User: The target is a LysM peptidoglycan-binding domain-containing protein from Oceanithermus sp., possibly just one domain of it: MKTFALGVLLVLGGALAGSYRVQPGDTLWRIAVSHDVDLTVLLLLNPEAAGGLKAGTELRLPERHRVAKGETLWRIARRYGTDVATLKRLNGLQSDALAVGQELWVPPAPAASASLCRPLRRFR

The starting minibinder is: MEESEEGRRRRRRRLRREEREQMKRFIRVLATIMLEAGYSKEEVKEYLFRMLKDMGFFDSEMKRFVKRLLRRQ

Co-folded model of the target and the binder:
């Protein structure tokens, strides 16, 4: 009998991490299919996986973002703790132009403890 | 109303082409990253061939694509 999880919805674990811990025998292809993410975007977010996955490492999973009216790549980049160049690379964009309703691949949103002050990592 | 056999074959061919083009994009990015990380062209080729075999995409078309790609790098 499967319990109702006692009102503690375990969805927090997966969504909170924004990542996936590599299991023995995993491939980027299977991970991309099982999480419904673009294989190339998955690689671009995790370039250290080029040449092979190591079990136990964490992969950053891309998310989908639908462009709202008035949004720019700059605002979306700030929201997701990244930059315009990265968004363009992930999505194969040639210009900054966006259409309302356009879907973009974005890096996972920063953890709650990580503010949108992305420069902290760059000052090390 | 059931899709004709020719319609099913055409749909399968279209899906395979799309999947192949996605794989080629992936291979271009992967090869670029590996070369920038210092892997030799031979190491990249061997890795890509092994990966394609494991994924079921290894055939003469993809073999030629990989060889052409690495020749241009």
């Amino acid at each position: 009998m499967k319990t109702f999880a006692l009102g503690v919805l375990l969805v927090l674990g997966g969504a909170l991490a924004g990542s996936y811990r590599v299991q023995p025998g995993d491939t980027l292809w299977r991970i991309a299919v099982s999480h419904d993410v673009d294989l190339t975007v998955l690689l671009l977010l995790n370039p250290e996986a080029a040449g092979g996955l190591k079990a136990g490492t964490e992969l950053r999973l891309p998310e989908r973002h639908r462009v709202a009216k008035g949004e720019t790549l700059w605002r979306i980049a700030r929201r997701y703790g990244t930059d315009v160049a990265t968004l363009k690379r992930l999505n194969g964009l040639q210009s900054d132009a966006l259409a309302v309703g356009q879907e973009l691949w974005v890096p996972p949103a920063p953890a709650a403890s990580a503010s949108l002050c992305r420069p902290l990592r760059r000052f090390r | 109303m059931e899709e004709s056999e020719e319609g099913r074959r055409r749909r399968r061919r279209r899906l395979r082409r799309e999947e192949r083009e996605q794989m080629k994009r992936f291979i271009r990015v992967l090869a670029t990253i590996m070369l920038e990380a210092g892997y030799s062209k031979e190491e990249v080729k061997e890795y890509l061939f092994r990966m394609l075999k494991d994924m079921g995409f290894f055939d003469s078309e993809m073999k030629r694509f990989v060889k052409r790609l690495l020749r241009r790098q």

Where do they meet?

Advisor: The binder's first helix lies across target L39, T40, L43, L44, P47, A50 and G51. Its second helix also reaches target G51, while binder M23, M55 and F57 gather around target W29. Every structure here is modelled, and every verdict on binding is a prediction rather than a measurement.

User: With the starting binder as the template, is binding gained or reduced with L30I?

Advisor: Reduced, and sharply, the prediction says. Binder L30, in the first helix, rests against target L43 and A50. The variant has no reliable pose, so its contacts are unknown. Isoleucine branches next to the backbone, which may fit this helical position poorly.

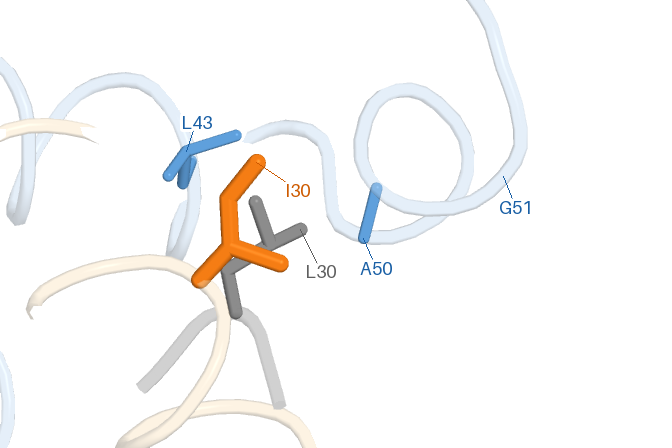
L30I, with the old side chain in gray, the new one in orange, and target L43, A50 and G51 in blue. Dashes in these pictures mark polar contacts in a single prediction; the description keeps to bonds found in a majority of the models.

User: Is Y47L an upgrade?

Advisor: No, a predicted downgrade. Binder Y47, in the second helix, lies against target G51, whereas leucine only grazes A50 and G51. Glycine leaves the backbone exposed, and a broad ring probably covers it better than a shorter side chain.

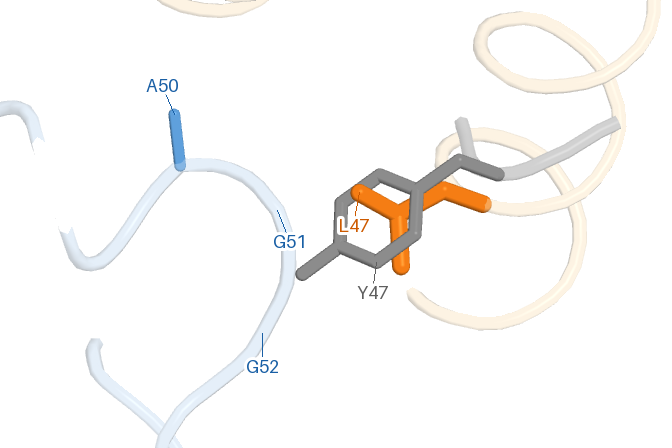
Y47L beside target A50, G51 and G52.

User: Does F26V weaken or strengthen the binder's grip?

Advisor: It greatly weakens the predicted grip. Binder F26 extends from the first helix to target L39 and L43, and with valine the binder cannot be placed with any certainty. Valine is probably too short to fill the space by those leucines.

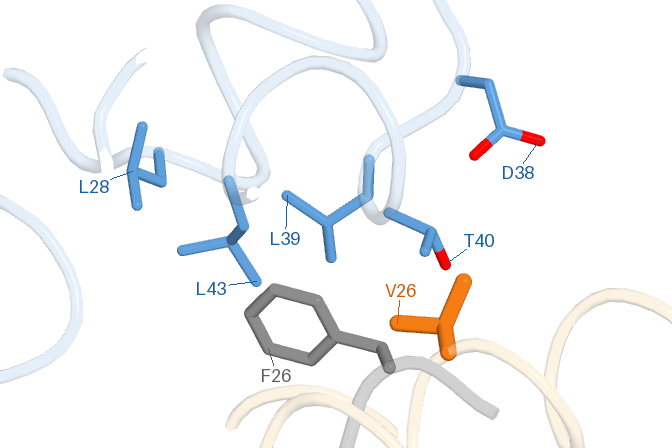
F26V with target L28, D38, L39, T40 and L43.

User: Does M55Y favour binding or disfavour it?

Advisor: Disfavours it, in the model. Binder M55, in the second helix, leans on target W29. Tyrosine meets target T27 instead, while binder E19 picks up contact with W29. The rigid ring may be unable to settle where flexible methionine does.

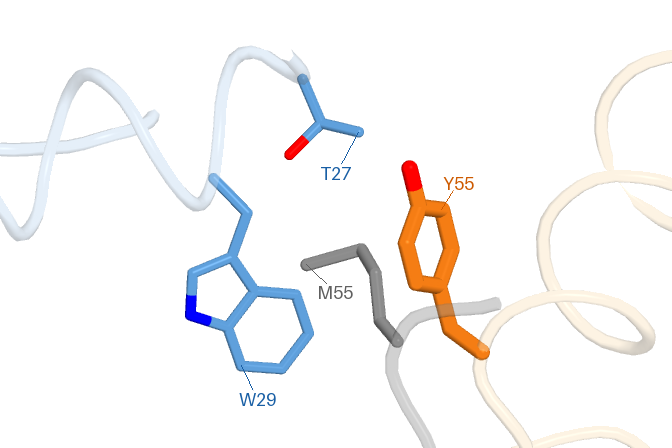
M55Y near target T27 and W29.

User: Is binding gained or reduced with M55N?

Advisor: Predicted binding is reduced. Asparagine only brushes target T27 and W29, so it seems to give up methionine's packing against the tryptophan without supplying a firm interaction in return.

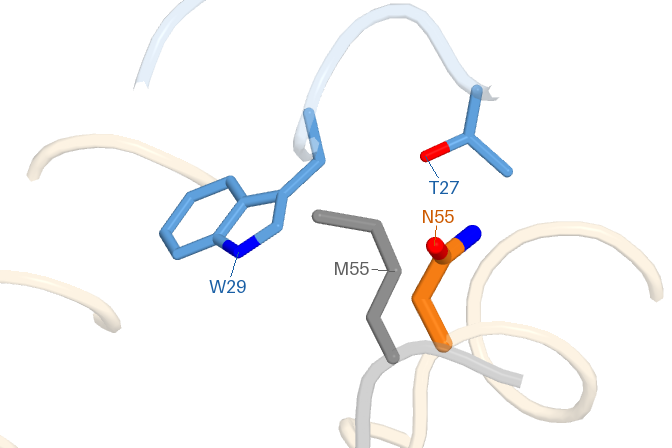
M55N near target T27 and W29.

User: Is I33L an upgrade?

Advisor: Yes, a predicted upgrade, and this variant becomes the template. Both residues reach from the binder's first helix to target L43, P47 and A50, so the contacts alone don't explain the gain. Leucine generally suits helices better, and its shape may fit this nonpolar patch more comfortably.

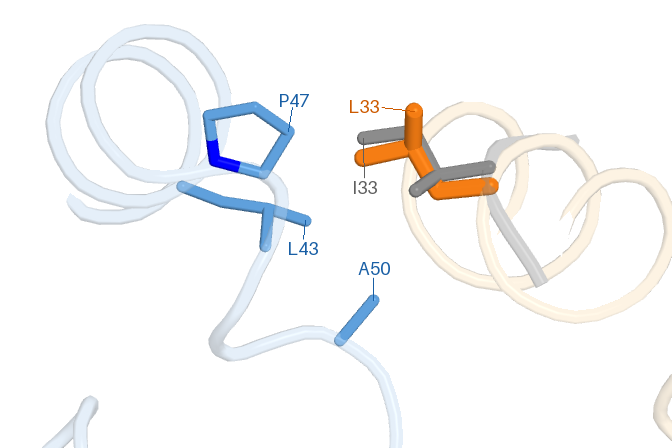
I33L against target L43, P47 and A50.

User: Does D54A weaken or strengthen the grip?

Advisor: Weakens it, as modelled. Binder D54, in the second helix, makes only glancing contact with target W29, and alanine has no lasting contact. So small a loss hardly explains the result, though the negative charge may matter at longer range.

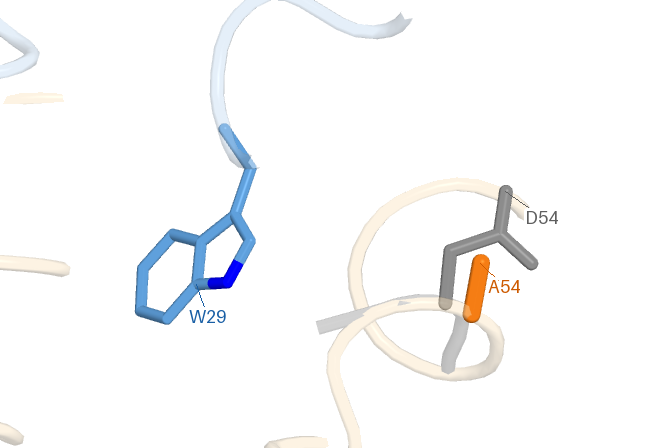
D54A near target W29.

User: Does L30N favour binding or disfavour it?

Advisor: It is predicted to favour binding, and joins I33L in the template. Asparagine keeps leucine's contacts with target L43 and A50, and binder Y47 now reaches A50 too. Like leucine, and unlike isoleucine, asparagine is unbranched next to the backbone. Its smaller size may let the neighbours settle closer.

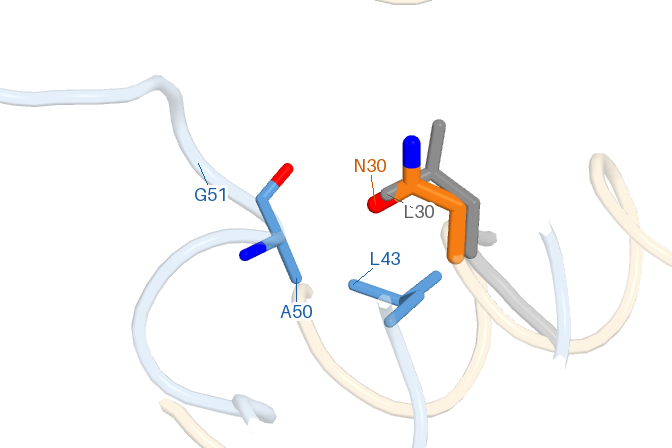
L30N with target L43, A50 and G51.

User: Is binding gained or reduced with Y39F?

Advisor: Greatly reduced, by prediction. In the current template, binder Y39 sits in a loop and touches target G51, but phenylalanine keeps no stable hold on the target. Only the hydroxyl is removed, so it may help position the ring or loop, although the contacts don't account for so large a drop.

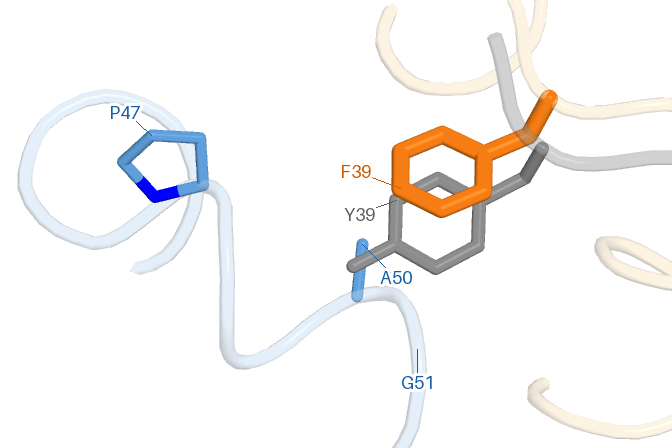
Y39F with target P47, A50 and G51, the old binder superimposed on the new pose.

User: Is F26K an upgrade?

Advisor: No, a severe predicted downgrade. Binder F26 now nestles among target L28, L39 and L43, and the lysine variant has no dependable pose. Burying a charge among leucines is probably costly, as is losing the ring.

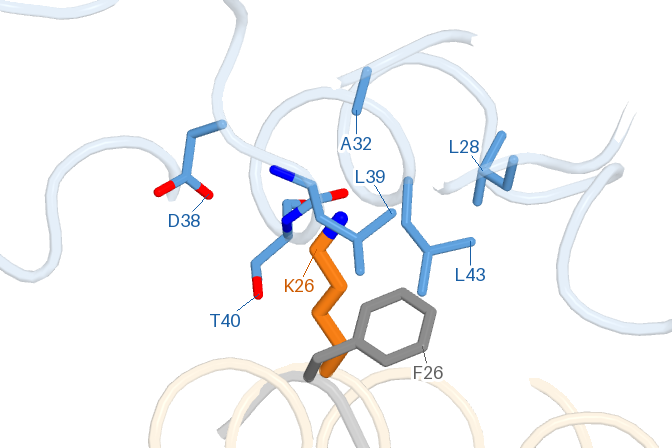
F26K superimposed on the earlier design's pose, with target L28, A32, D38, L39, T40 and L43.

User: Does R25A weaken or strengthen the grip?

Advisor: Weakens it, according to the prediction. Binder R25, in the first helix, lies against target T40 and hydrogen-bonds to the backbone of target R89. Alanine loses that bond and scarcely reaches T40, suggesting that arginine's length and polar tip are both useful.

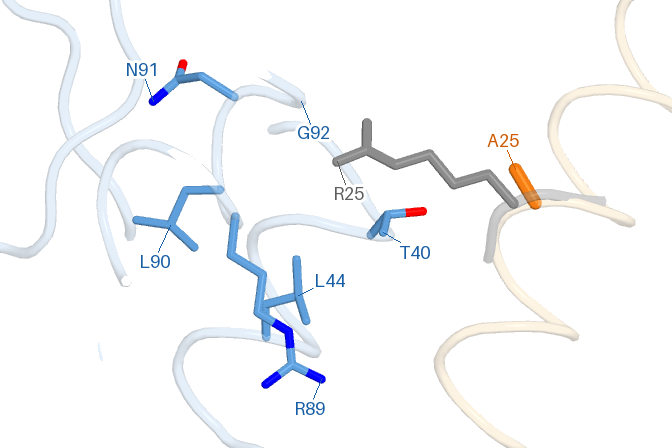
R25A with target T40, L44, R89, L90, N91 and G92.

User: Does F26Y favour binding or disfavour it?

Advisor: Strongly disfavours it, in the model. Phenylalanine's fit against target L28, L39 and L43 gives way to an uncertain pose. The added hydroxyl may crowd the site or lack a hydrogen-bond partner there, so being aromatic does not appear to be enough.

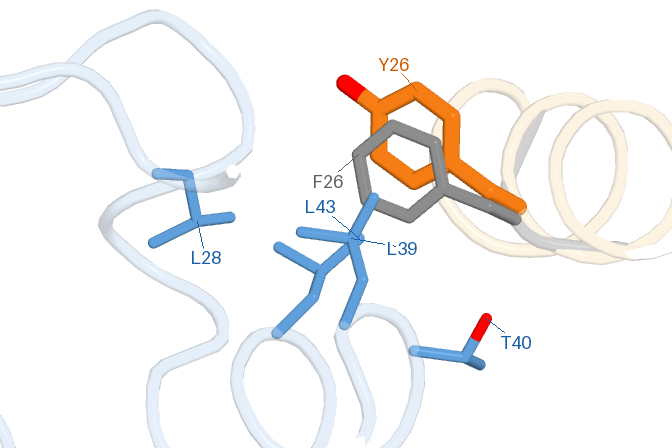
F26Y superimposed on the earlier design's pose, with target L28, L39, T40 and L43.

User: Is binding gained or reduced with M55D?

Advisor: Gained, the prediction says, so M55D enters the template. Aspartate keeps methionine's contact with target W29, touches and hydrogen-bonds to target T27, and forms a salt bridge with target R30. Elsewhere, binder E19 gains contact with target W29, and binder M23 with target W29 and L39. Since the similarly sized but neutral asparagine fares worse than methionine, the negative charge is the likely advantage.

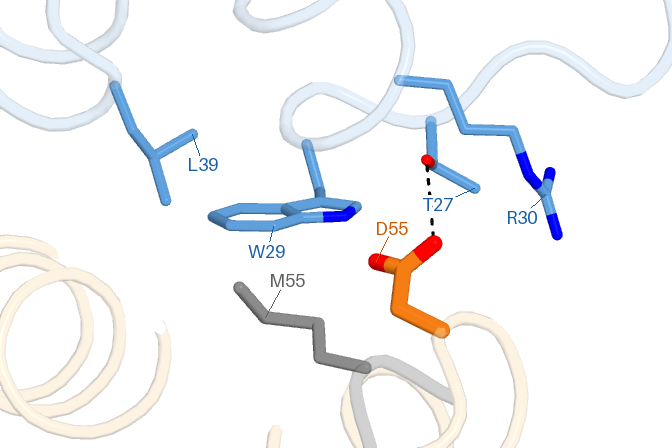
M55D with target T27, W29, R30 and L39.

User: Is K67R an upgrade?

Advisor: No, more of a sidegrade in predicted binding. Binder position 67 lies in the third helix, where neither residue stays in touch with the target, and the substitution preserves the positive charge. The template keeps K67.

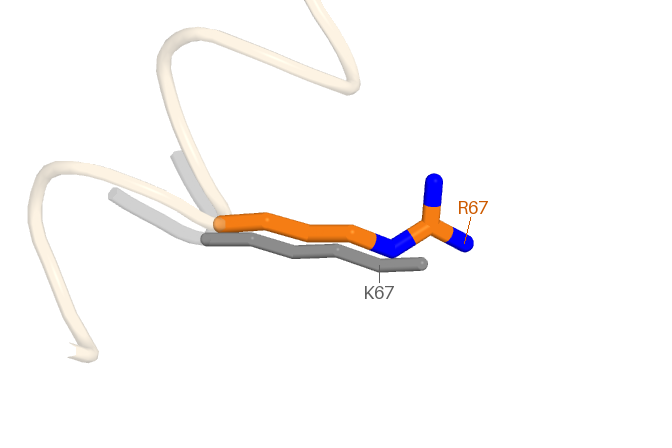
K67R, with no target residue close enough to draw.

User: Does V29K weaken or strengthen the grip?

Advisor: It weakens the modelled grip drastically. Binder V29, in the first helix, fits against target T40, L43 and L44, while lysine retains only T40. A long, charged side chain seems unable to tuck against the leucines as a compact one does.

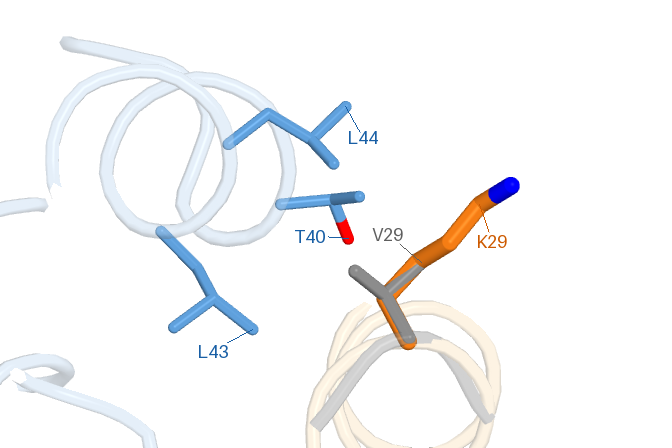
V29K facing target T40, L43 and L44.

User: Does V29T favour binding or disfavour it?

Advisor: Neither, it seems from the prediction. Threonine has nearly valine's shape and preserves its contacts with target T40, L43 and L44. This suggests that a hydroxyl is tolerated here if the side chain stays compact. The template keeps V29.

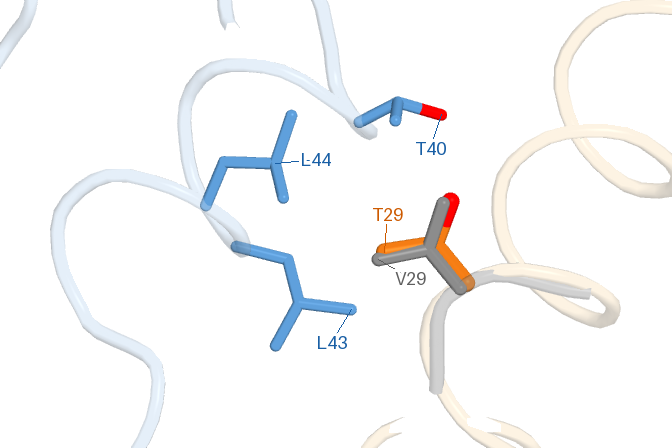
V29T facing target T40, L43 and L44.

User: Is binding gained or reduced with T32E?

Advisor: Neither; predicted binding is about the same. Although binder position 32 belongs to the first helix, neither threonine nor glutamate makes persistent contact with the target, which is probably why the added charge matters little. T32 stays.

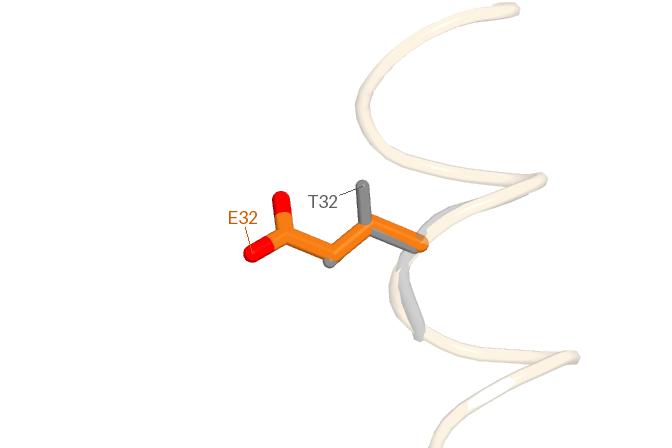
T32E, with no target residue close enough to draw.

User: Is F57D an upgrade?

Advisor: No, a computed downgrade. Binder F57, in a loop, rests on target W29, and aspartate loses that contact without finding another. Unlike the aspartate at binder position 55, it gains no salt bridge, so the lost aromatic packing apparently goes uncompensated.

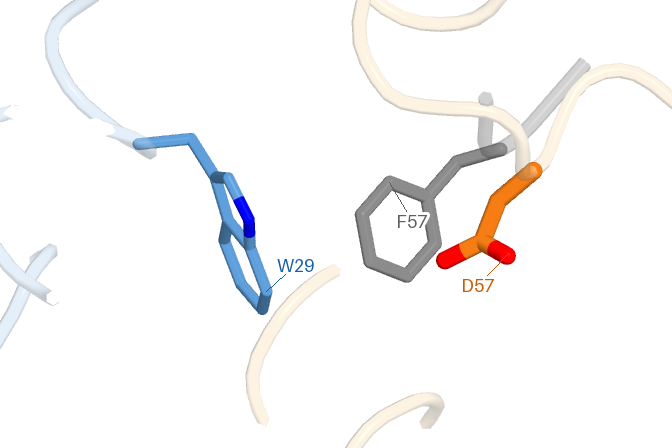
F57D near target W29.

User: Which design comes out best overall?

Advisor: The one carrying L30N+I33L+M55D, which is predicted to bind far better than the starting binder and has a confidently modelled interface. Its sequence is: MEESEEGRRRRRRRLRREEREQMKRFIRVNATLMLEAGYSKEEVKEYLFRMLKDDGFFDSEMKRFVKRLLRRQ

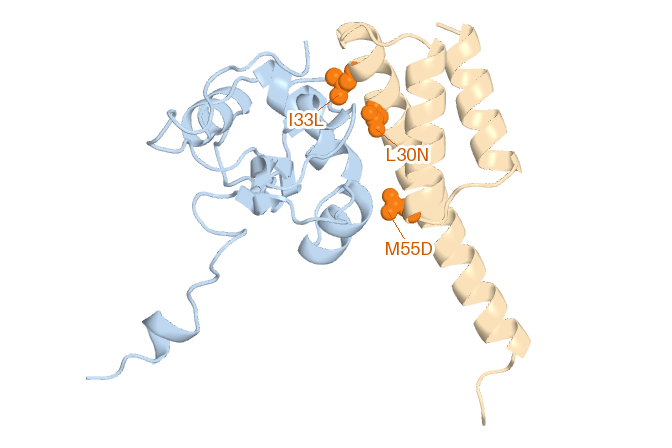
The whole final complex, with the target in pale blue, the binder in pale orange and the side chains of L30N+I33L+M55D as orange spheres.

User: What does this target want from a binder?

Advisor: The predictions favour a first helix closely fitted to the target's leucine-rich patch. Binder position 26 calls for phenylalanine against target L28, L39 and L43, with valine, lysine and tyrosine all faring far worse. Binder position 29 suits compact valine or threonine, but not lysine. At binder position 30, asparagine is preferred to leucine and isoleucine is best avoided, while at 33 leucine beats isoleucine.

Around target W29, the predictions favour packing combined with a well-placed charge. Binder E19, Q22, M23 and F57 surround the tryptophan, and binder D55 engages target T27 and R30. Tyrosine or asparagine at binder position 55 is disfavoured, as is aspartate at 57.

Near target A50, G51 and G52, binder M34 and Y47 provide cover, with the ring at 47 preferred to leucine. The predictions also favour keeping binder R25, Y39 and D54, even though they are not among the final design's main contacts. The substitutions at binder positions 32 and 67, away from the target, change little. The predicted gains come from refining side-chain shape beside target L43 and A50 and from offering target R30 an acidic partner.